Target: Toprim domain-containing protein from Novosphingobium, possibly one domain of it: MGDPRGSVVQLGAPASDTMNLAEGFEDAESAIVLNNLSGCAAVCGVERYASIFIPDHVRRVVIYSQHGRAAADAIERGSENLTANGRALEIVSPPPRCDWNDALMAKLKARA

Starting template, an antibody Fv with heavy chain H: and light chain L:, each numbered sequentially from its first residue: VH: EVQLVQSGAEVKKPGESLRISCKGSGYSFNLYEIEWVRQMPGKGLEWMGDINPHSGDTTYSPSFQGHVTISADKSISTAYLQWSSLKASDTAMYYCARGNLFIKGVFEYWGQGTLVTVSS VL: DIVMTQTPLSLPVTPGEPASISCKSSQSLLDEDNNEIFLTWYLQKPGQSPQLLIYWGIDRASGVPDRFSGSGSGTDFTLKISRVEAEDVGVYYCQNNYTDNLTFGQGTKLEIK

Predicted starting complex, target first:
Amino acid sequence: MGDPRGSVVQLGAPASDTMNLAEGFEDAESAIVLNNLSGCAAVCGVERYASIFIPDHVRRVVIYSQHGRAAADAIERGSENLTANGRALEIVSPPPRCDWNDALMAKLKARA
Amino acid sequence: EVQLVQSGAEVKKPGESLRISCKGSGYSFNLYEIEWVRQMPGKGLEWMGDINPHSGDTTYSPSFQGHVTISADKSISTAYLQWSSLKASDTAMYYCARGNLFIKGVFEYWGQGTLVTVSS
Amino acid sequence: DIVMTQTPLSLPVTPGEPASISCKSSQSLLDEDNNEIFLTWYLQKPGQSPQLLIYWGIDRASGVPDRFSGSGSGTDFTLKISRVEAEDVGVYYCQNNYTDNLTFGQGTKLEIK
Repeated sequence: MGDPRGSVVQLGAPASDTMNLAEGFEDAESAIVLNNLSGCAAVCGVERYASIFIPDHVRRVVIYSQHGRAAADAIERGSENLTANGRALEIVSPPPRCDWNDALMAKLKARA
Repeated sequence: EVQLVQSGAEVKKPGESLRISCKGSGYSFNLYEIEWVRQMPGKGLEWMGDINPHSGDTTYSPSFQGHVTISADKSISTAYLQWSSLKASDTAMYYCARGNLFIKGVFEYWGQGTLVTVSS
Repeated sequence: DIVMTQTPLSLPVTPGEPASISCKSSQSLLDEDNNEIFLTWYLQKPGQSPQLLIYWGIDRASGVPDRFSGSGSGTDFTLKISRVEAEDVGVYYCQNNYTDNLTFGQGTKLEIK
């Protein structure tokens, strides 16, 4: 069994050398749709960026982050883990004043 | 408390080299780009370039490409701006600034500035 | 390169009166897909470093009073001060953050007359 403290909830297929992360389950689903990703993992609490398990083959971490101070502080606290082994770290955010689910809902309404 | 502390004022002659510094504290230095901005006496702000301290990647304004070098030493949370051969036209105030984590190109926090005077 | 043009370059105001500063870009700074405006405003008070005022065209930075507001989209942007106070004197800069080449307007010097 894997360590539950370091586990994430993987949606869709993991990319080969990139690990896509989001705060929660809905955020991960919305990030996949809006960014045409193969998959994204929910960390289920931004404080867990510091403790999640990142496989050694991963060379790049992409966080589909919310906006705001809490999200920034959590990424800062987790940055040592996220960038360990020389991994690249990229942060992708939703449109202004939105979370990822808001952005998806707005896009779906515009198609109607 | 986020702080950017720059090295002290410099008085130099044309042809001399110079490296000025910007030390960040109160945040995770490697996560944020450091920007450099020139302000010539009595003039406006000019973006010179930036660096990602984690990767070492730099971007330069076309006006400054090849004229200055931007670097960082992430082990001491310090970025540098460097000239190999100063000119009198390099006389200016130089600011460093820290970017925003989510919005590229937004200068959230600024250093106090380093006055560089280049005269014969 | 995106050229940023500010008007006026000098703006004398009476305390308590409104002020308005225009900034025009040579290209659109709007990402229509995400409704994102890549326009930032700074204030440099006399003898001080610049400070962030407005980002995303309209959002106030932390600690910025609500008498400051940004508006506009596309290529035409405005910074308004609803009632000028003595502490508002300084030079105001707009800035493009749409492209990798970050460019500033020339600055607008706001003075009390």

Every structure and binding outcome here is a computer estimate, drawn from predicted interfaces and never measured at the bench.

## Round 1: H:F102H with L:I58L

H:F102, in CDR-H3, lies against target residues H67, A71, A72 and I91. L:I58, in CDR-L2, rests on target R97. Now make both mutations, H:F102H and L:I58L. Quick sanity check: gain, loss, or wash?

Result: Loss, by prediction. H:H102 hydrogen-bonds to S65 and to the backbone of Q66 and still sits on A71 and A72, but its contacts with H67 and I91 go. L:L58 keeps only a light touch on R97, and H:S28 no longer presses on E76. Perhaps the new polar contacts don't repay the lost hydrophobic ones, though the round can't say which mutation costs more. The template is unchanged.

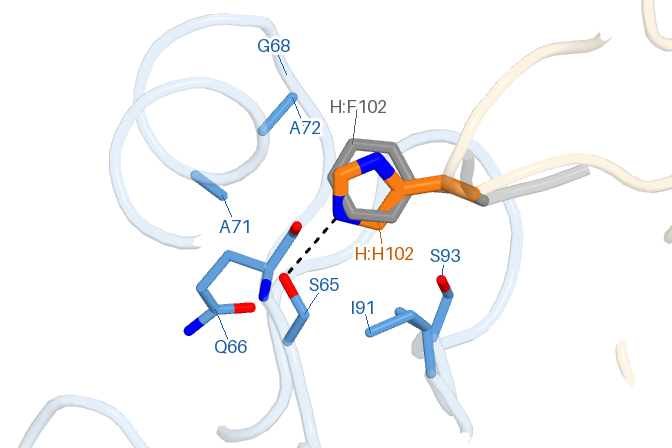
H:F102H near target residues S65, Q66, A71, A72 and I91, with the old side chain gray, the new one orange and the target's residues blue. Each close-up shows one of several predicted models, with close polar atoms joined by dashes; the text goes by what most predictions agree on, which may be fewer bonds.

## Round 2: H:S28R with H:F102T

H:S28, in CDR-H1, meets target E76 through a backbone hydrogen bond and by direct packing. H:F102 again starts against H67, A71, A72 and I91. Is predicted binding to the target worse or better with H:S28R and H:F102T together?

Result: Worse, and by a large predicted margin. H:R28 keeps both of its contacts with E76. H:T102 keeps only I91, and nearby H:L31 loses its contact with I75. Threonine is much smaller than phenylalanine and has no ring, so a poorly filled surface is a likely cause, but the arginine came along too and can't be cleared. Neither mutation is kept.

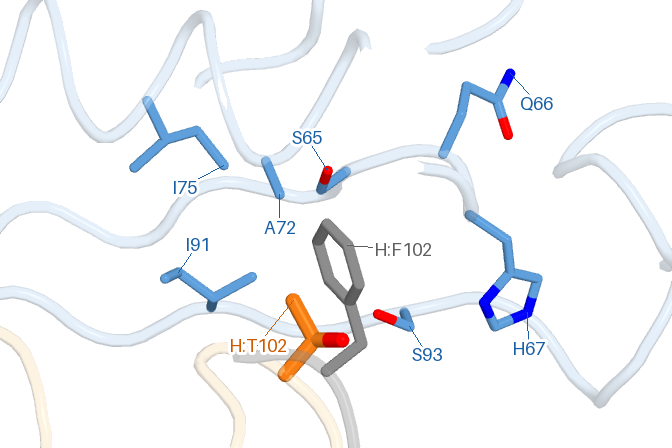
H:F102T near target residues H67, A72, I75 and I91.

## Round 3: L:E36L

L:E36, in CDR-L1, packs against target P96. Leucine is similar in length but carries no charge. If you tried L:E36L in the binder, what outcome for predicted binding would you anticipate?

Result: A decline, and a large one in the model. The whole binder shifts on the target. L:L36 now brushes P95, P96, R97, C98 and A106 without settling on any of them, while H:S28 loses both contacts with E76 and H:H54 loses its packing on T83. The damage reaches the heavy chain, so the loss probably reflects the shifted pose more than one missing contact. The contacts don't show why leucine sets off the shift. The template keeps L:E36.

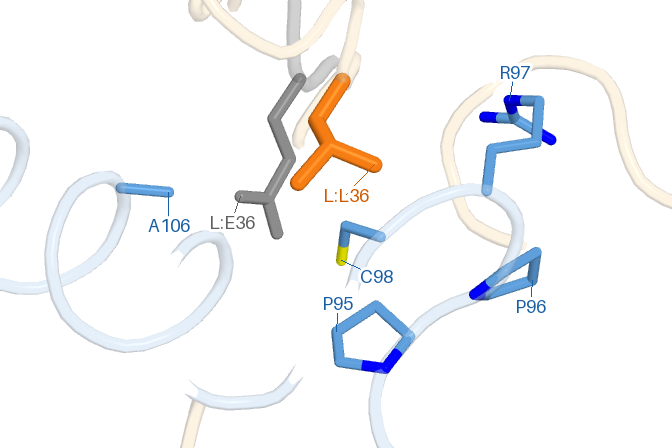
L:E36L near target residues P95, P96, R97, C98 and A106, with the old binder laid onto the new pose.

## Round 4: H:Y27H

H:Y27 sits at the edge of the interface, in CDR-H1, with only a slight contact to target E76. The mutation swaps one aromatic ring for a smaller, more polar one. Is this a worse binder, by prediction, after H:Y27H than the template is?

Result: No, it is predicted to bind about the same. H:H27 makes the same slight contact with E76. A side chain that contributes little before and after probably has little to lose. With no gain to keep, the template retains H:Y27.

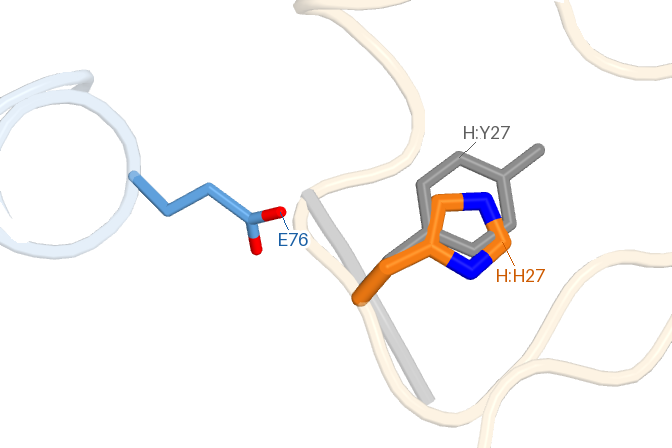
H:Y27H beside target residue E76.

## Round 5: H:L31E

H:L31, in CDR-H1, lies across one face of a target helix, against I75, E76 and S79. Quick sanity check on H:L31E: gain, loss, or wash?

Result: Loss, a large one by prediction. The model no longer places the binder with confidence, so no new contacts for H:E31 can be trusted. The likely reason is charge: glutamate brings a negative group to a spot where leucine met greasy I75 and the already negative E76. H:L31 stays.

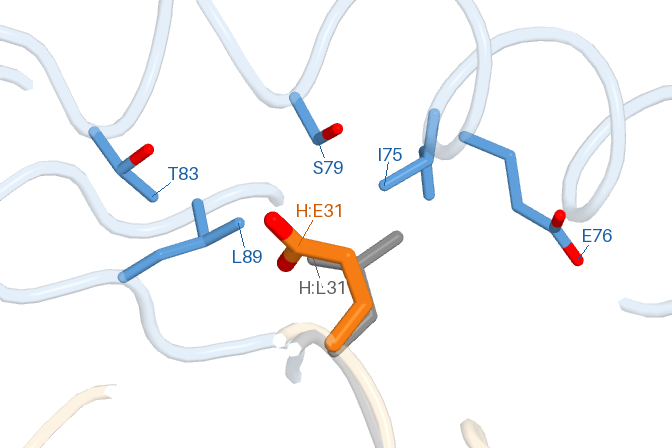
H:L31E near target residues I75, E76, S79, T83 and L89, with the variant laid onto the earlier design's pose.

## Round 6: L:I58S

Round 1 changed L:I58 alongside another residue. Here it changes alone. In the template it packs against target R97, next to L:D59, which forms a salt bridge with the same arginine. Is predicted binding worse or better with L:I58S?

Result: Worse, by a large predicted margin. L:S58 makes only faint contact with R97. Serine is small and polar, so it likely covers less of the arginine than isoleucine does. This time the effect belongs to one mutation. The template keeps L:I58.

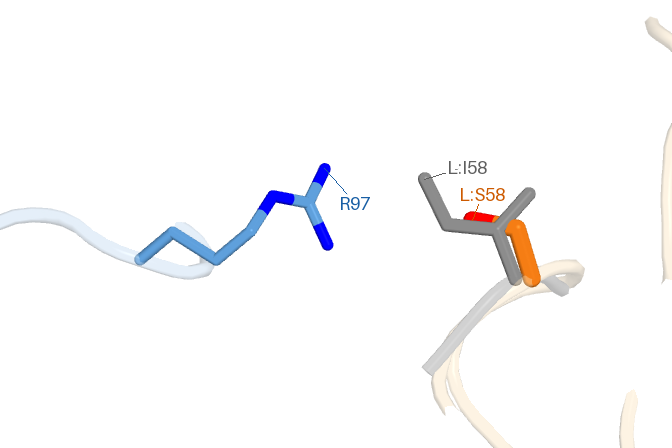
L:I58S beside target residue R97.

## Round 7: H:L101T with L:N34S

H:L101, in CDR-H3, fits against target A72, I75 and I91, a hydrophobic patch. L:N34, in CDR-L1, rests on target P95. If you tried H:L101T and L:N34S together, what outcome for predicted binding would you anticipate?

Result: A decline, again large in the model. Neither new residue has a reliable predicted position, so there are no new contacts to read. Both replacements are smaller than the originals, and threonine is also more polar than leucine, which suits that patch poorly. How much each contributes can't be separated. Both original residues stay.

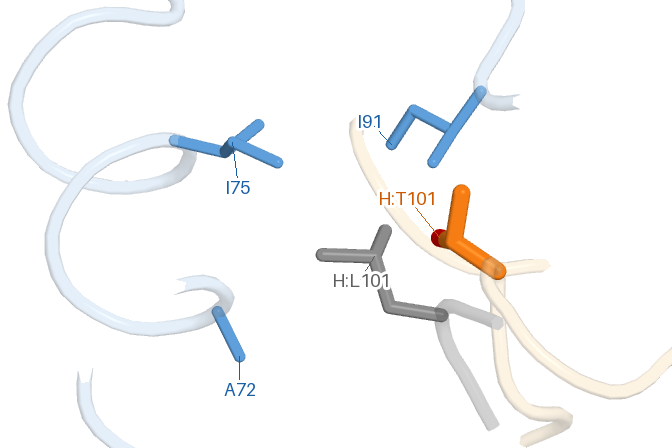
H:L101T near target residues A72, I75 and I91, with the variant laid onto the earlier design's pose.

## Round 8: H:F102W with L:D59A

H:F102 returns, this time to become a larger aromatic, while its contacts in the template are still H67, A71, A72 and I91. The partner mutation, L:D59A, removes the side chain that packs on target R97 and forms a salt bridge with it. Is the double mutant a worse binder, by prediction, than the template?

Result: Yes, it is predicted to bind far worse. The model gives no dependable placement for either new residue. Alanine cannot form the salt bridge to R97, which is a likely part of the loss, but tryptophan's extra bulk may matter as well. The template does not move.

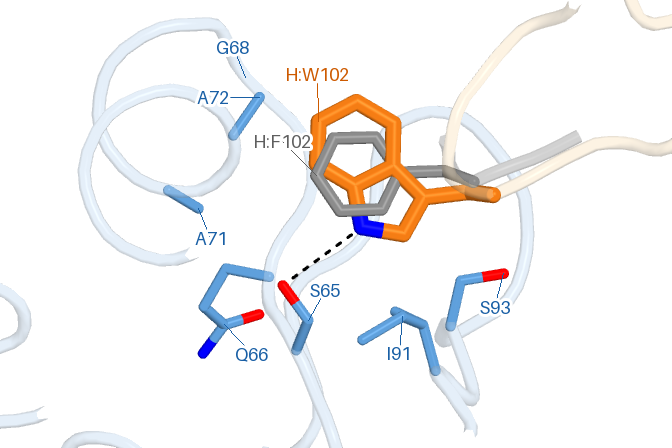
H:F102W near target residues S65, Q66, G68, A71, A72, I91 and S93.

## Round 9: H:L31T with L:D59A

L:D59A appears again, now beside H:L31T. In the template H:L31 covers I75, E76 and S79, and L:D59 holds R97. Quick sanity check on the pair: gain, loss, or wash?

Result: Loss, and a large one by prediction. Once more the interface can't be placed with confidence. Threonine offers less hydrophobic surface than leucine and alanine has no charge for R97, so either change could plausibly hurt, and the round doesn't divide the blame. Both are dropped.

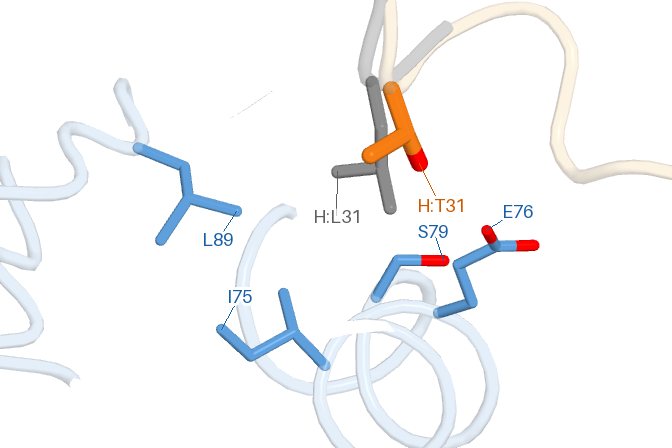
H:L31T near target residues I75, E76, S79 and L89, with the variant laid onto the earlier design's pose.

## Round 10: H:H54N

H:H54, in CDR-H2, packs on target T83, and its side chain hydrogen-bonds to the backbone of R87. Asparagine is smaller but still polar. Is predicted binding worse or better with H:H54N?

Result: Better, by prediction. H:N54 keeps both contacts, to T83 and to the backbone of R87. The visible differences lie at H:S28, which gains hydrogen bonds to E76 and S79 and gives up its packing on E76. Those new bonds may help, but the contacts at position 54 itself don't explain the gain. H:H54N is carried forward into the template.

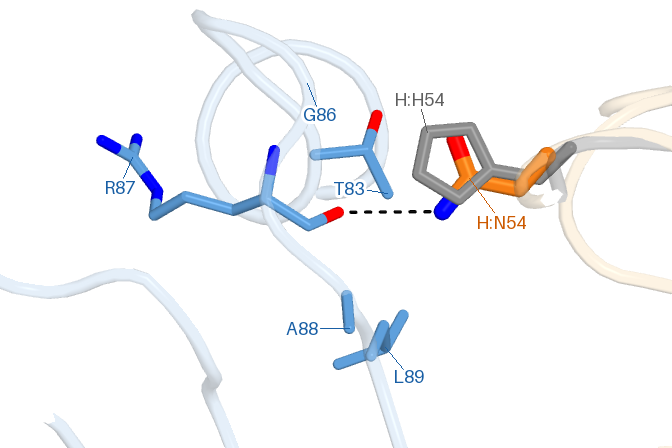
H:H54N near target residues T83, G86, R87, A88 and L89.

## Round 11: H:S55T

Next door in CDR-H2, H:S55 has no steady contact with the target. Threonine adds one methyl group. If you tried H:S55T, what outcome for predicted binding would you anticipate?

Result: Essentially no change in the model. H:T55 also finds no steady contact. A small addition that reaches nothing on the target would be expected to do little. The template keeps H:S55.

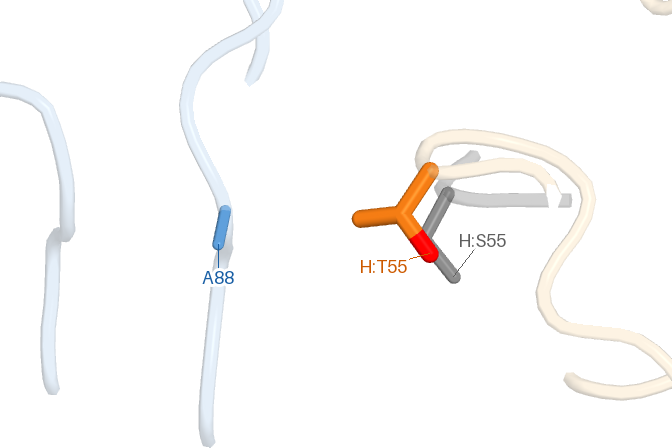
H:S55T beside target residue A88.

## Round 12: H:L31F with L:D59L

H:L31 still sits on I75, E76 and S79, and L:D59 still pairs with R97. This round keeps position 31 hydrophobic but makes it larger and aromatic, and it replaces the aspartate with leucine. Is the H:L31F, L:D59L binder worse, by prediction, than the template?

Result: Yes, it is predicted to bind far worse, with no trustworthy placement for either residue. Leucine at L:59 has no charge to offer R97, a plausible cause. Whether phenylalanine would be tolerated at H:31 on its own remains open. Both mutations are set aside.

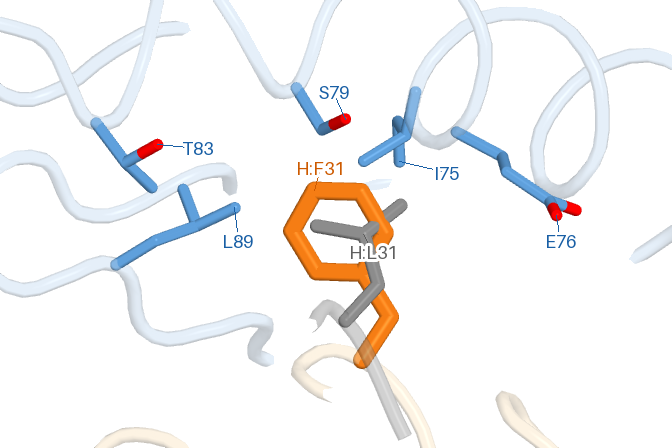
H:L31F near target residues I75, E76, S79, T83 and L89.

## Round 13: H:L101F

H:L101 changes alone here. Its contacts are A72, I75 and I91, and phenylalanine is hydrophobic too, only bulkier. Quick sanity check on H:L101F: gain, loss, or wash?

Result: Loss, by prediction. H:F101 touches the same three residues, yet its neighbors rearrange. H:S28 loses its hydrogen bond to S79 and packs on E76 instead, H:L31 loses I75, and H:F102 trades A71 for G68. The larger ring may be crowding the residues around it. H:L101 stays.

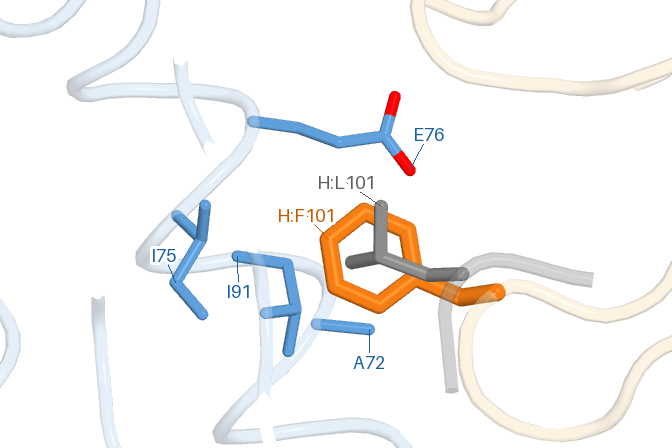
H:L101F near target residues A72, I75, E76 and I91.

## Round 14: H:S28A with H:N30K

H:S28 now bonds to E76 through its backbone and makes further hydrogen bonds to E76 and S79. H:N30, also in CDR-H1, hydrogen-bonds to T83. Is predicted binding worse or better with H:S28A and H:N30K?

Result: Better, by prediction. H:A28 gives up the side-chain hydrogen bonds but keeps the backbone one and packs on E76. H:K30 keeps its bond to T83 and adds a salt bridge with E80. That pairing of opposite charges is a plausible source of the gain, though the two mutations were not tried apart. Both join the template.

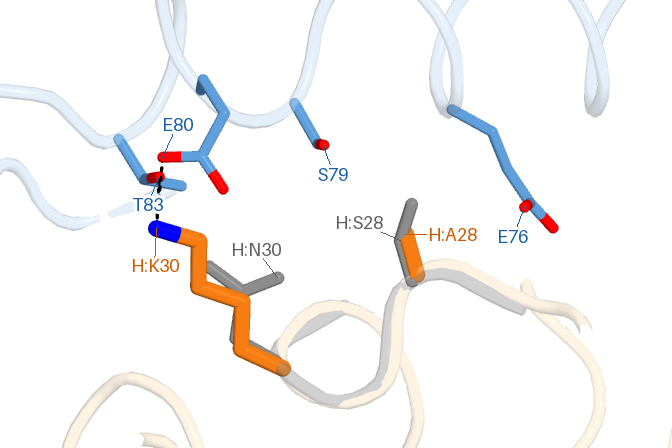
H:S28A and H:N30K near target residues E76, S79, E80 and T83.

## Round 15: H:L101A with L:D59E

H:L101 is still seated on A72, I75 and I91, and L:D59 still pairs with R97. Alanine trims the first side chain, while glutamate keeps the second one's charge but lengthens it. If you tried both, what outcome for predicted binding would you anticipate?

Result: A decline, large in the model, with neither residue reliably placed. Alanine fills much less space than leucine, so a gap in the hydrophobic patch is a reasonable suspect. Glutamate's part is unknown. The template keeps both originals.

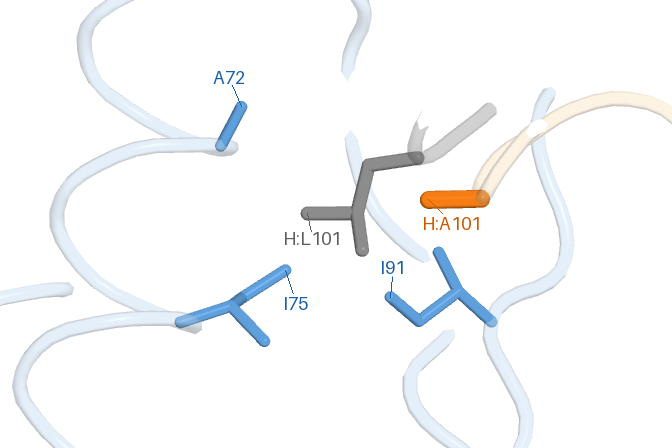
H:L101A near target residues A72, I75 and I91.

## Round 16: H:N54H with H:F102H

This round returns position 54 to histidine and puts histidine at 102 as well. In the template H:N54 packs on T83 and bonds to the backbone of R87, and H:F102 covers S65, H67, A71, A72, I75 and I91. Is the double mutant a worse binder, by prediction, than the template?

Result: No, it is predicted to bind about the same. H:H54 keeps both contacts and adds G86. H:H102 gives up much of the hydrophobic contact, keeps A72, adds S93, and hydrogen-bonds to S65 and the backbone of Q66. Polar contacts may be making up for lost packing, but two changes could also be offsetting each other. The template stands.

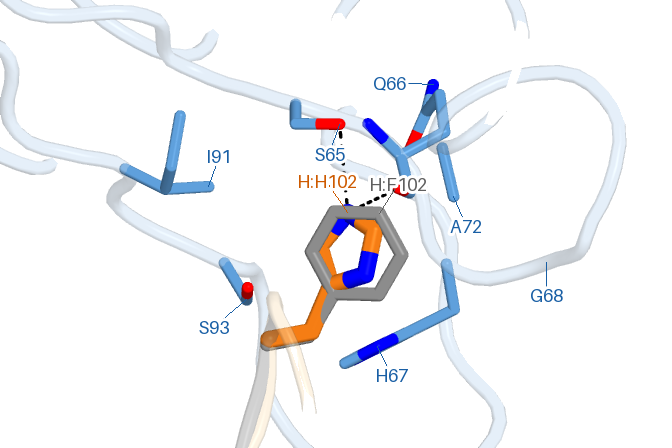
H:F102H near target residues S65, Q66, H67, G68, A72, I91 and S93.

## The final template

The best design overall is the template from round 14, which carries H:S28A, H:N30K and H:H54N. It is predicted to bind far better than the starting design: VH: EVQLVQSGAEVKKPGESLRISCKGSGYAFKLYEIEWVRQMPGKGLEWMGDINPNSGDTTYSPSFQGHVTISADKSISTAYLQWSSLKASDTAMYYCARGNLFIKGVFEYWGQGTLVTVSS VL: DIVMTQTPLSLPVTPGEPASISCKSSQSLLDEDNNEIFLTWYLQKPGQSPQLLIYWGIDRASGVPDRFSGSGSGTDFTLKISRVEAEDVGVYYCQNNYTDNLTFGQGTKLEIK

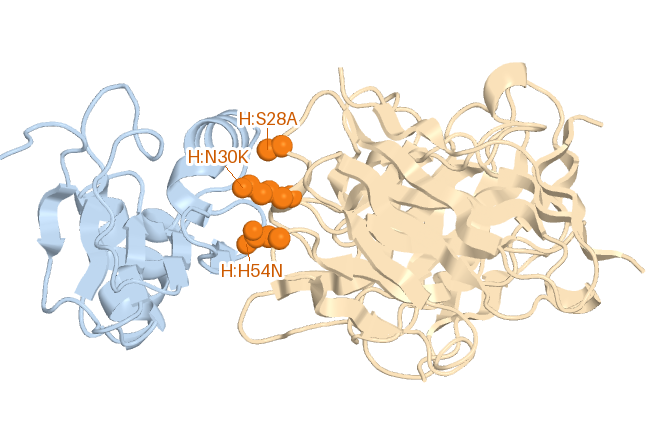
The whole final complex, with the target pale blue, the binder pale orange, and the side chains at H:28, H:30 and H:54 that differ from the start shown as orange spheres.

## What this target wants from a binder

What do the predictions favor? At the heart of the interface, a medium-sized hydrophobic side chain at H:101, set against A72, I75 and I91. Leucine fits best of those tried: phenylalanine alone is worse, and threonine and alanine fail in pairs. At H:31, leucine against I75, E76 and S79 is the safe choice. Glutamate there is strongly disfavored, while threonine and phenylalanine were tested only beside changes at L:59.

H:102 is less settled. Phenylalanine serves well, and histidine's outcome varies with its companions. Threonine and tryptophan appear only in poor pairs.

Along the helix bearing E76 and E80, a positive side chain at H:30 looks promising, while negative charge nearby is a risk. At H:54, a small polar residue that reaches T83 and the backbone of R87 is favored, though histidine is not ruled out.

On the light chain, R97 appears to want isoleucine at L:58 and aspartate at L:59, although every change at L:59 came with a second mutation. Keep the glutamate at L:36, since leucine there is predicted to shift the whole pose. Positions H:27 and H:55 seem tolerant of the single changes tried, so effort is better spent elsewhere.